# Side-chain replacements in a minibinder against nucleoside 2-deoxyribosyltransferase

The target is a nucleoside 2-deoxyribosyltransferase from Planctomycetia, and the sequence shown may be one domain of the protein.

Target sequence: MRFFLAGIMQGSLAEPRIHDQDYRRRIKQLLAGHFPDAQIYDPLANHAQSIRYDDQLGRQVFFRHNAMCRDVDVLLAFLPEASMGTAIEMWEAYRHGAAVITISPLAHNWTVKFLSHAVYPDIDHFAADLESGRLKERISQVLSGSTRSP

The binder is a helical miniprotein of 81 residues.

Starting binder sequence: SEEEELADEREELFLEFTKLLNEFERKAPDKEEEENRLFTDYMFLQMKFDDADTPEEKKAVLKKMKEFIKDLKEIVEELDQ

The predicted pose of the binder on its target:
Amino acid sequence: MRFFLAGIMQGSLAEPRIHDQDYRRRIKQLLAGHFPDAQIYDPLANHAQSIRYDDQLGRQVFFRHNAMCRDVDVLLAFLPEASMGTAIEMWEAYRHGAAVITISPLAHNWTVKFLSHAVYPDIDHFAADLESGRLKERISQVLSGSTRSP
Amino acid sequence: SEEEELADEREELFLEFTKLLNEFERKAPDKEEEENRLFTDYMFLQMKFDDADTPEEKKAVLKKMKEFIKDLKEIVEELDQ
Repeated sequence: MRFFLAGIMQGSLAEPRIHDQDYRRRIKQLLAGHFPDAQIYDPLANHAQSIRYDDQLGRQVFFRHNAMCRDVDVLLAFLPEASMGTAIEMWEAYRHGAAVITISPLAHNWTVKFLSHAVYPDIDHFAADLESGRLKERISQVLSGSTRSP
Repeated sequence: SEEEELADEREELFLEFTKLLNEFERKAPDKEEEENRLFTDYMFLQMKFDDADTPEEKKAVLKKMKEFIKDLKEIVEELDQ
């Protein structure tokens, strides 16, 4: 099962924190523990040097990551704050039948509310629902009900 | 250092991959789904490199990246305009 980790995993914090790696590591560990065949893509970790990309490379990476969201099984959005880039990624995943799972306090934001198949206020709530098996069942329902091209 | 050399090679291969994928897009604009799959598969190879714990494991992933790029070169060369 292929996961795309969208949103502000490291850059959502006002300053670097000791626990920034703990957030990302915790999410990856939780996913790996409950989805034994999980392949987890983290675009922020992969393109940490993107500030140095020229416009040609930056444009191609931007559009290709948006297109990548069409090919994953699950998009997990971490949105402590609104992000235009993440909203585009959520839309691409949603309209192509991926499960969109969102961790955000912004439950009344229409992008979060309407593009998400599940919304959790924080990582602890996400972890609890994943541990219970309900989130895994929800993901399976979404993927089995979607009209995805083979 | 060895770790820096491996990271430099990873980045060099990414730039080479990007050039080849740009050429694929130019030669086969009607194959957007295949282009997206090629990009997606290569990005997951980069995650395997980043998640590898040892230099030996990282070298094994770099070998797979080079094989992927070799296969992509053959695909691109077979696309005539």

The site spans a helical stretch of the target from L57 to D71, strand residues R2 and Q39 to Y41, and the region from D42 to Y53. The binder meets it with helices 1 and 2.

All structures and binding outcomes here come from computation, and none has been measured. Each trial modifies the template, meaning the best design so far, and is compared with it.

## Trial 1: E to F at position 11 and F to W at position 39

Binder E11, in helix 1, has no stable target contact, while F39, in helix 2, rests against target R64, H65 and M68. Together, the replacements are predicted to make the binder stickier toward the target, and this variant becomes the template.

F11 lies against target R52, and W39 adds target V61 to the contacts of the old ring. Binder N36 also gains hydrogen bonds to the target backbone at A67 and M68. Greater burial of nonpolar surface may explain the gain, but neither replacement can be credited separately.

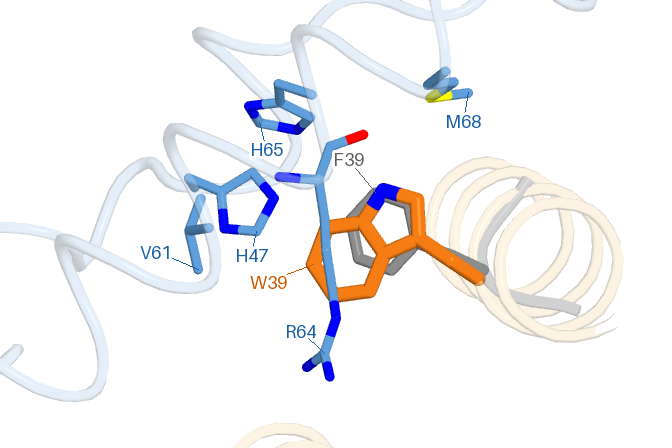
F to W at binder position 39 near target V61, R64, H65 and M68, with the old side chain gray, the new one orange and target residues blue. Dashes in these pictures mark polar contacts in a single prediction; the text follows the consensus of the predictions, so the two can differ.

## Trial 2: N to F at position 36 and F to M at position 44

In helix 2, N36 hydrogen-bonds to target D71 and the backbone of A67 and M68. F44 packs against target R2, Q39, I40, Y41 and M68. The pair is predicted to be strongly destabilizing for binding and is not kept.

F36 touches the same target residues but cannot supply the side-chain hydrogen bonds, and M44 only grazes target I40. Either loss could account for the result.

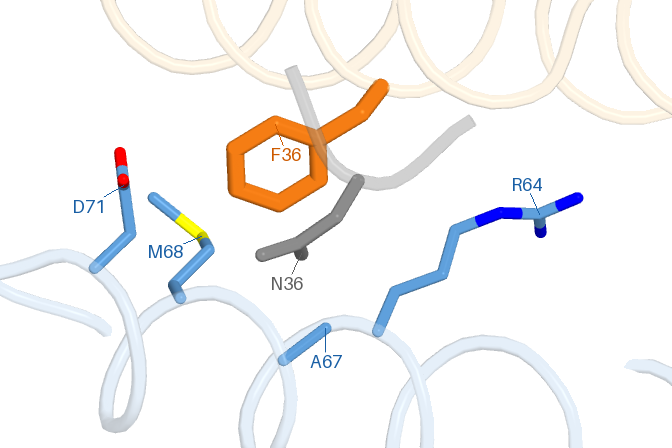
N to F at binder position 36, beside target A67, M68 and D71.

## Trial 3: E to D at position 25

E25, in helix 1, forms a salt bridge with target R64. Predicted binding moves neither clearly up nor down with this replacement, and the template stays.

The shorter D25 has no persistent target contact. The bridge therefore seems dispensable, perhaps because binder E35 also pairs with R64.

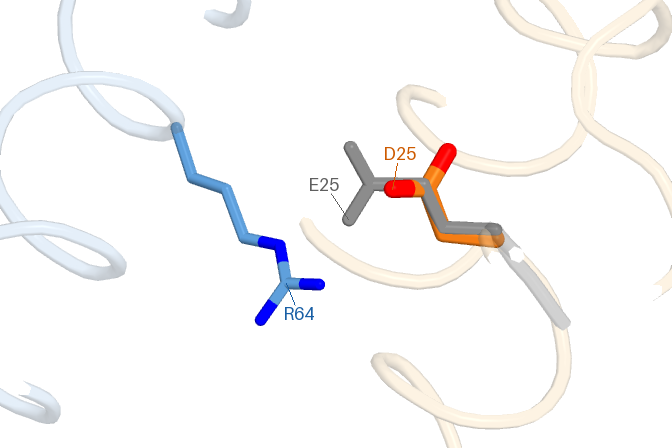
E to D at binder position 25, with target R64.

## Trial 4: M to I at position 43

M43, in helix 2, lies against target Y41 and M68. The replacement is expected to weaken the complex and is set aside.

I43 only brushes target Y41 and H65, and binder R10 loses its hydrogen bonds to target N46. Isoleucine branches near the backbone and probably cannot reach the surface that the longer, flexible methionine covers.

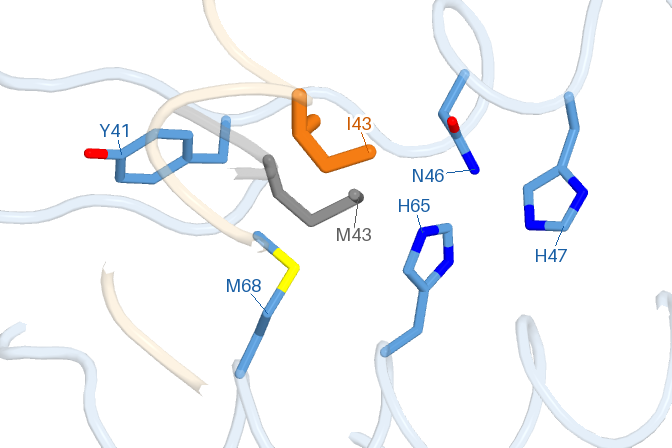
M to I at binder position 43, near target Y41, H65 and M68.

## Trial 5: F to M at position 14

F14, in helix 1, contacts target H47, Y53 and L57. The variant's modelled interaction loses strength against the template, so F14 remains.

M14 makes only glancing contact with target H47, Y53 and V61, and binder N36 loses its bonds to the target backbone. A broad ring likely fills this partly aromatic patch better than a narrow chain.

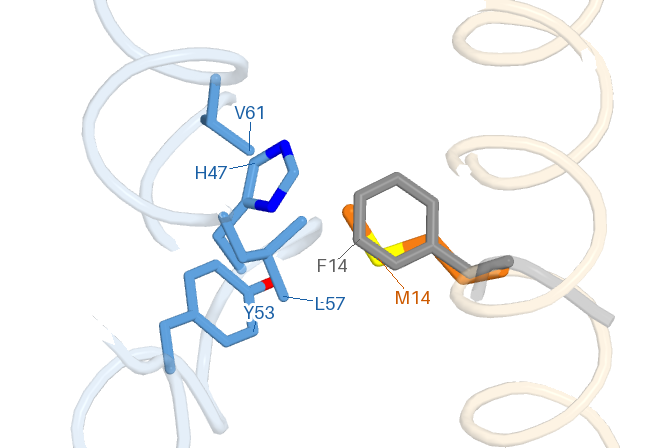
F to M at binder position 14, among target H47, Y53, L57 and V61.

## Trial 6: W to L at position 39

Binder W39 covers target V61, R64, H65 and M68. The replacement renders the binder much less sticky in the prediction and is discarded.

L39 retains only target R64 and M68, and binder N36 loses its hold on the target backbone. Leucine appears too small, or the wrong shape, for a surface that both aromatic residues cover more fully.

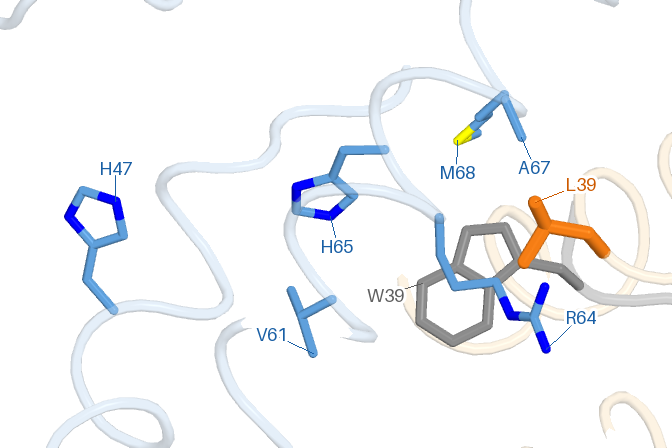
W to L at binder position 39, facing target V61, R64, H65 and M68.

## Trial 7: D to V at position 50

D50, in helix 2, lightly touches target A45 and N46. The computed effect is stabilizing for binding, and the variant becomes the template.

V50 touches the same residues just as lightly, while binder R10 and Q46 lose hydrogen bonds to target N46. These contacts do not explain the gain. One possibility is that an uncharged side chain costs less to shield from water beside target A45.

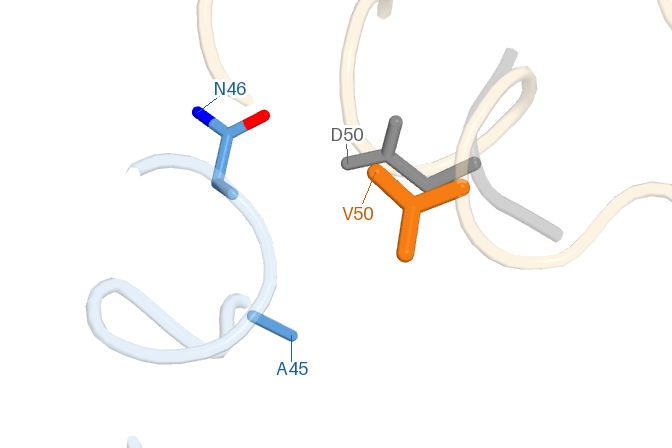
D to V at binder position 50, next to target A45 and N46.

## Trial 8: T to R at position 40

T40, in helix 2, rests on target M68. Predicted binding shows no clear shift in either direction, and T40 is retained.

R40 keeps that contact and forms a salt bridge with target D71. However, it brings positive charge close to target R2, which loses its bridge to binder D41. The electrostatic gains and losses may cancel.

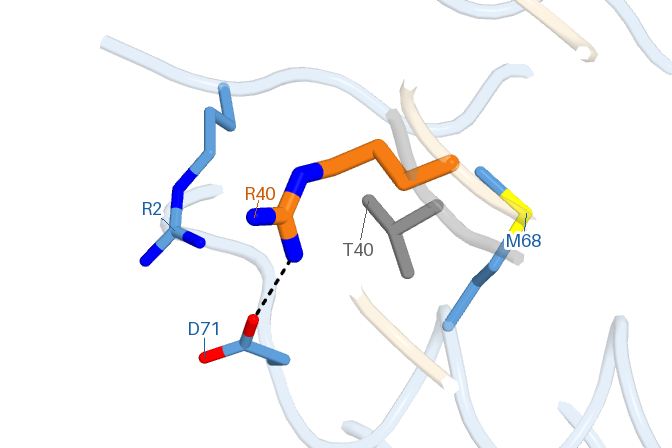
T to R at binder position 40, with target R2, M68 and D71.

## Trial 9: F to V at position 44 and M to L at position 47

Binder F44 spans target R2, Q39 to Y41 and M68. M47, also in helix 2, contacts target Y41, D42 and N46. The replacements are expected to weaken the complex greatly, and neither is carried forward.

V44 has no lasting target contact, whereas L47 keeps the methionine's partners and adds target A45. Loss of the ring is the likelier cause, although the trial does not isolate it.

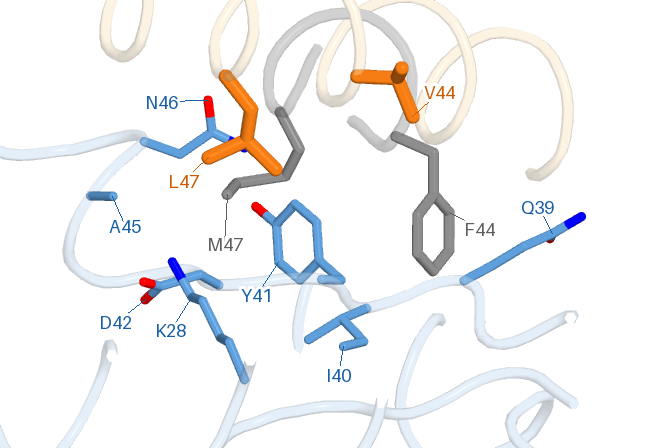
F to V at binder position 44 and M to L at position 47, near target Q39, I40, Y41, D42 and N46.

## Trial 10: W to F at position 39 and Q to S at position 46

Binder W39 packs along the target helix and now also hydrogen-bonds to the backbone of R64. Q46, in helix 2, leans on target N46. The variant's predicted interaction roughly keeps the strength of the template, which stays in place.

F39 gives up target V61 and the backbone bond, but binder F14 picks up V61, and binder S46 and R10 hydrogen-bond to target N46. Phenylalanine may be adequate here, or the serine may offset a loss.

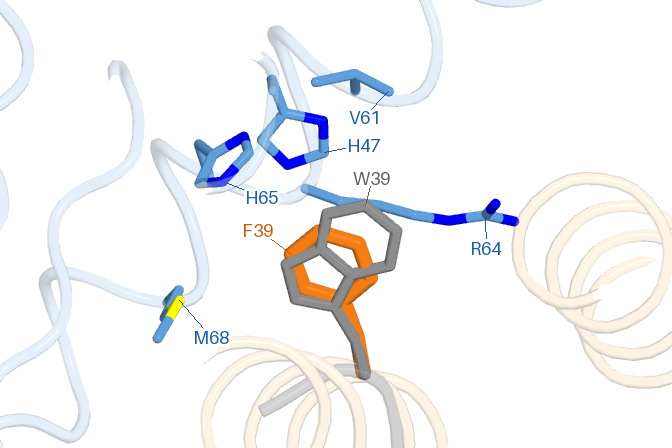
W to F at binder position 39, against target V61, R64, H65 and M68.

## Trial 11: L to W at position 21

L21, in helix 1, packs against target R64. The replacement is predicted to leave the binder less sticky and is not adopted.

W21 still touches R64, but binder N22 and E25 lose their polar contacts with it, and binder T18 parts from target L57. Despite new contacts from binder N36 and W39, the bulky ring probably disturbs the fit of helix 1.

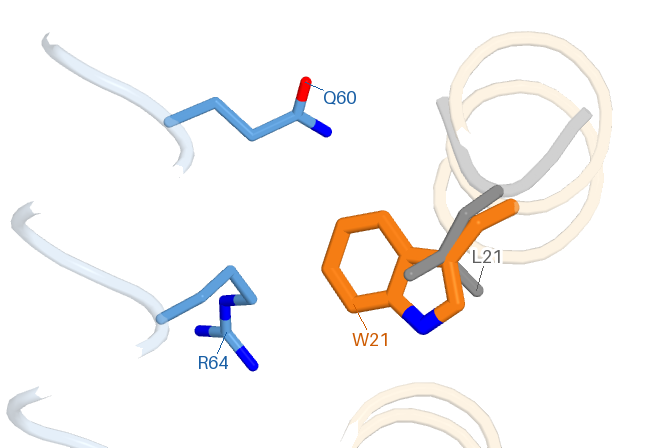
L to W at binder position 21, beside target Q60 and R64.

## Trial 12: M to Q at position 47

Binder M47 lies against target Y41, D42 and N46. The replacement is computed to stabilize binding, and this variant becomes the template.

Q47 packs on target I40 and Y41 and hydrogen-bonds to the backbone of D42. Both its side chain and its backbone also bond to target N46. Glutamine has a reach similar to methionine's, and its amide likely satisfies polar groups of this loop that methionine or leucine can only cover.

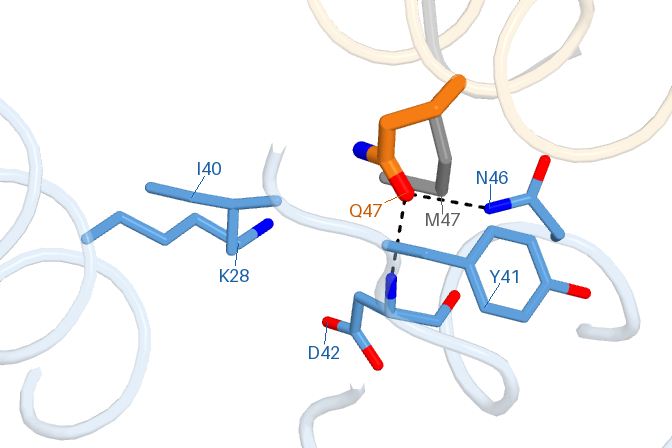
M to Q at binder position 47, with target I40, Y41, D42 and N46.

## Trial 13: D to E at position 8

D8, in helix 1, makes no regular contact with the target. Predicted binding stays about level, and the template is unchanged.

The longer E8 reaches target R52 and forms a salt bridge. Such a pair at the rim of an interface may add little, because water already solvates both charges well.

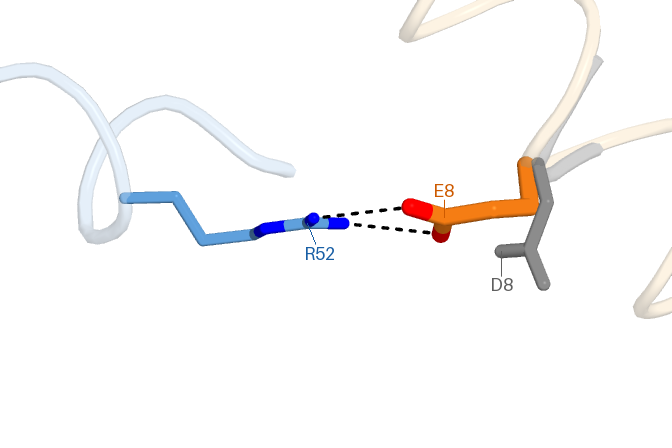
D to E at binder position 8, with target R52.

## Trial 14: K to R at position 19 and E to A at position 78

Neither K19, in helix 1, nor E78, in helix 3, engages the target. The replacements are expected to leave the complex essentially as strong as before, and they are not kept.

R19 and A78 also stay clear of the target, which probably explains the lack of effect.

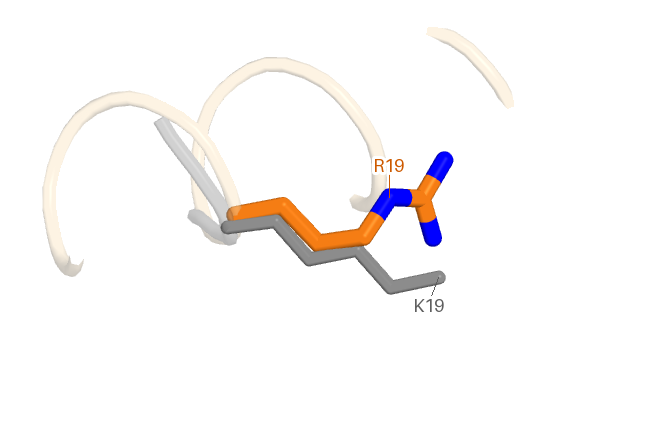
K to R at binder position 19, with no target residue close enough to draw.

## Trial 15: E to Y at position 25 and F to I at position 44

Binder E25 pairs with target R64, and F44 contacts target R2, Q39 to Y41, M68 and V72. The modelled interaction loses a great deal of strength against the template, and the variant is dropped.

Y25 makes no stable contact, I44 barely reaches target Q39, and binder E32 loses its salt bridge with target R70. Since trial 3 gives up the E25 bridge at no clear cost, position 44 is the main suspect, though tyrosine may carry a penalty of its own.

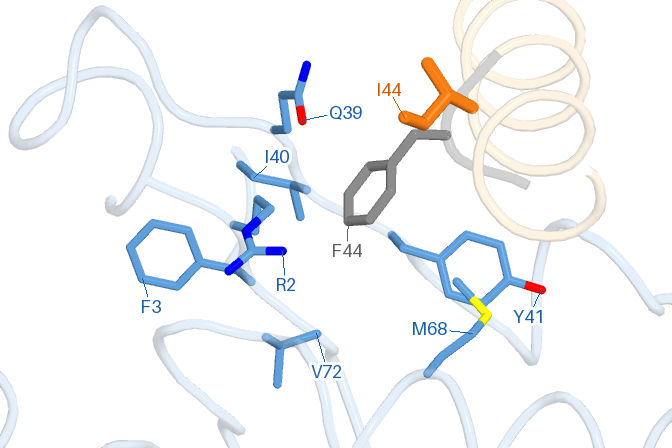
F to I at binder position 44, near target R2, Q39, I40, Y41, M68 and V72.

## Trial 16: Q to N at position 46

Binder Q46 now hydrogen-bonds to target N46. The prediction makes the variant less sticky toward the target, so glutamine stays.

The new asparagine also bonds to target N46, so the contacts leave the decline unexplained. Length alone is a doubtful reason, since the still shorter serine is tolerated as part of trial 10.

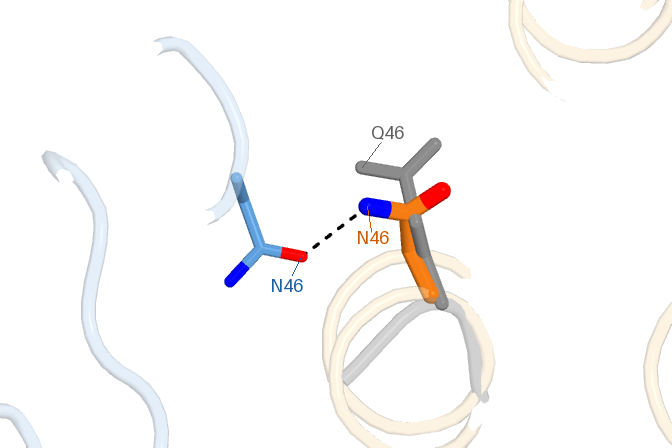
Q to N at binder position 46, opposite target N46.

## Final design

The best design is the template from trial 12. It carries E to F at position 11, F to W at position 39, M to Q at position 47 and D to V at position 50.

Final binder sequence: SEEEELADERFELFLEFTKLLNEFERKAPDKEEEENRLWTDYMFLQQKFVDADTPEEKKAVLKKMKEFIKDLKEIVEELDQ

It is predicted to bind far better than the starting design, and its interface is modelled with confidence. In this model, F11 rests on target Q49 and Y53, and V50 packs against target A45 and N46.

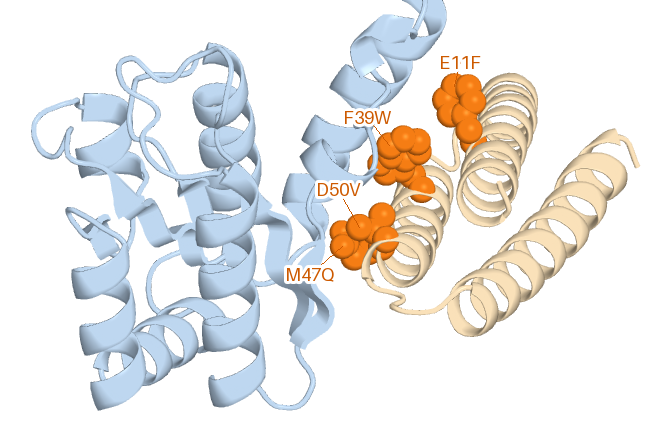
The final complex, with the target pale blue, the binder pale orange and side chains that differ from the start as orange spheres.

## What the target wants from a binder

The predictions favor aromatic rings at binder position 14, against target H47 and L57, and at position 39, over target V61, R64, H65 and M68. Tryptophan at 39 has no demonstrated advantage over phenylalanine. Phenylalanine also appears important at 44, across the target's strands, although every unfavorable replacement there comes with a second change. Methionine is preferred to isoleucine at 43, beside target Y41 and M68.

Around the target loop from D42 to N46, the models favor glutamine at binder position 47 and valine over aspartate at 50. Binder N36, which bonds to the target backbone, and F11 belong to the best design, but neither is tested alone.

Gaining or losing a peripheral salt bridge through binder positions 8, 25 or 40 makes little predicted difference. The changes to avoid are nonaromatic residues in place of the rings at 14, 39 and probably 44, a bulky tryptophan at 21 beside target R64, and asparagine at 46.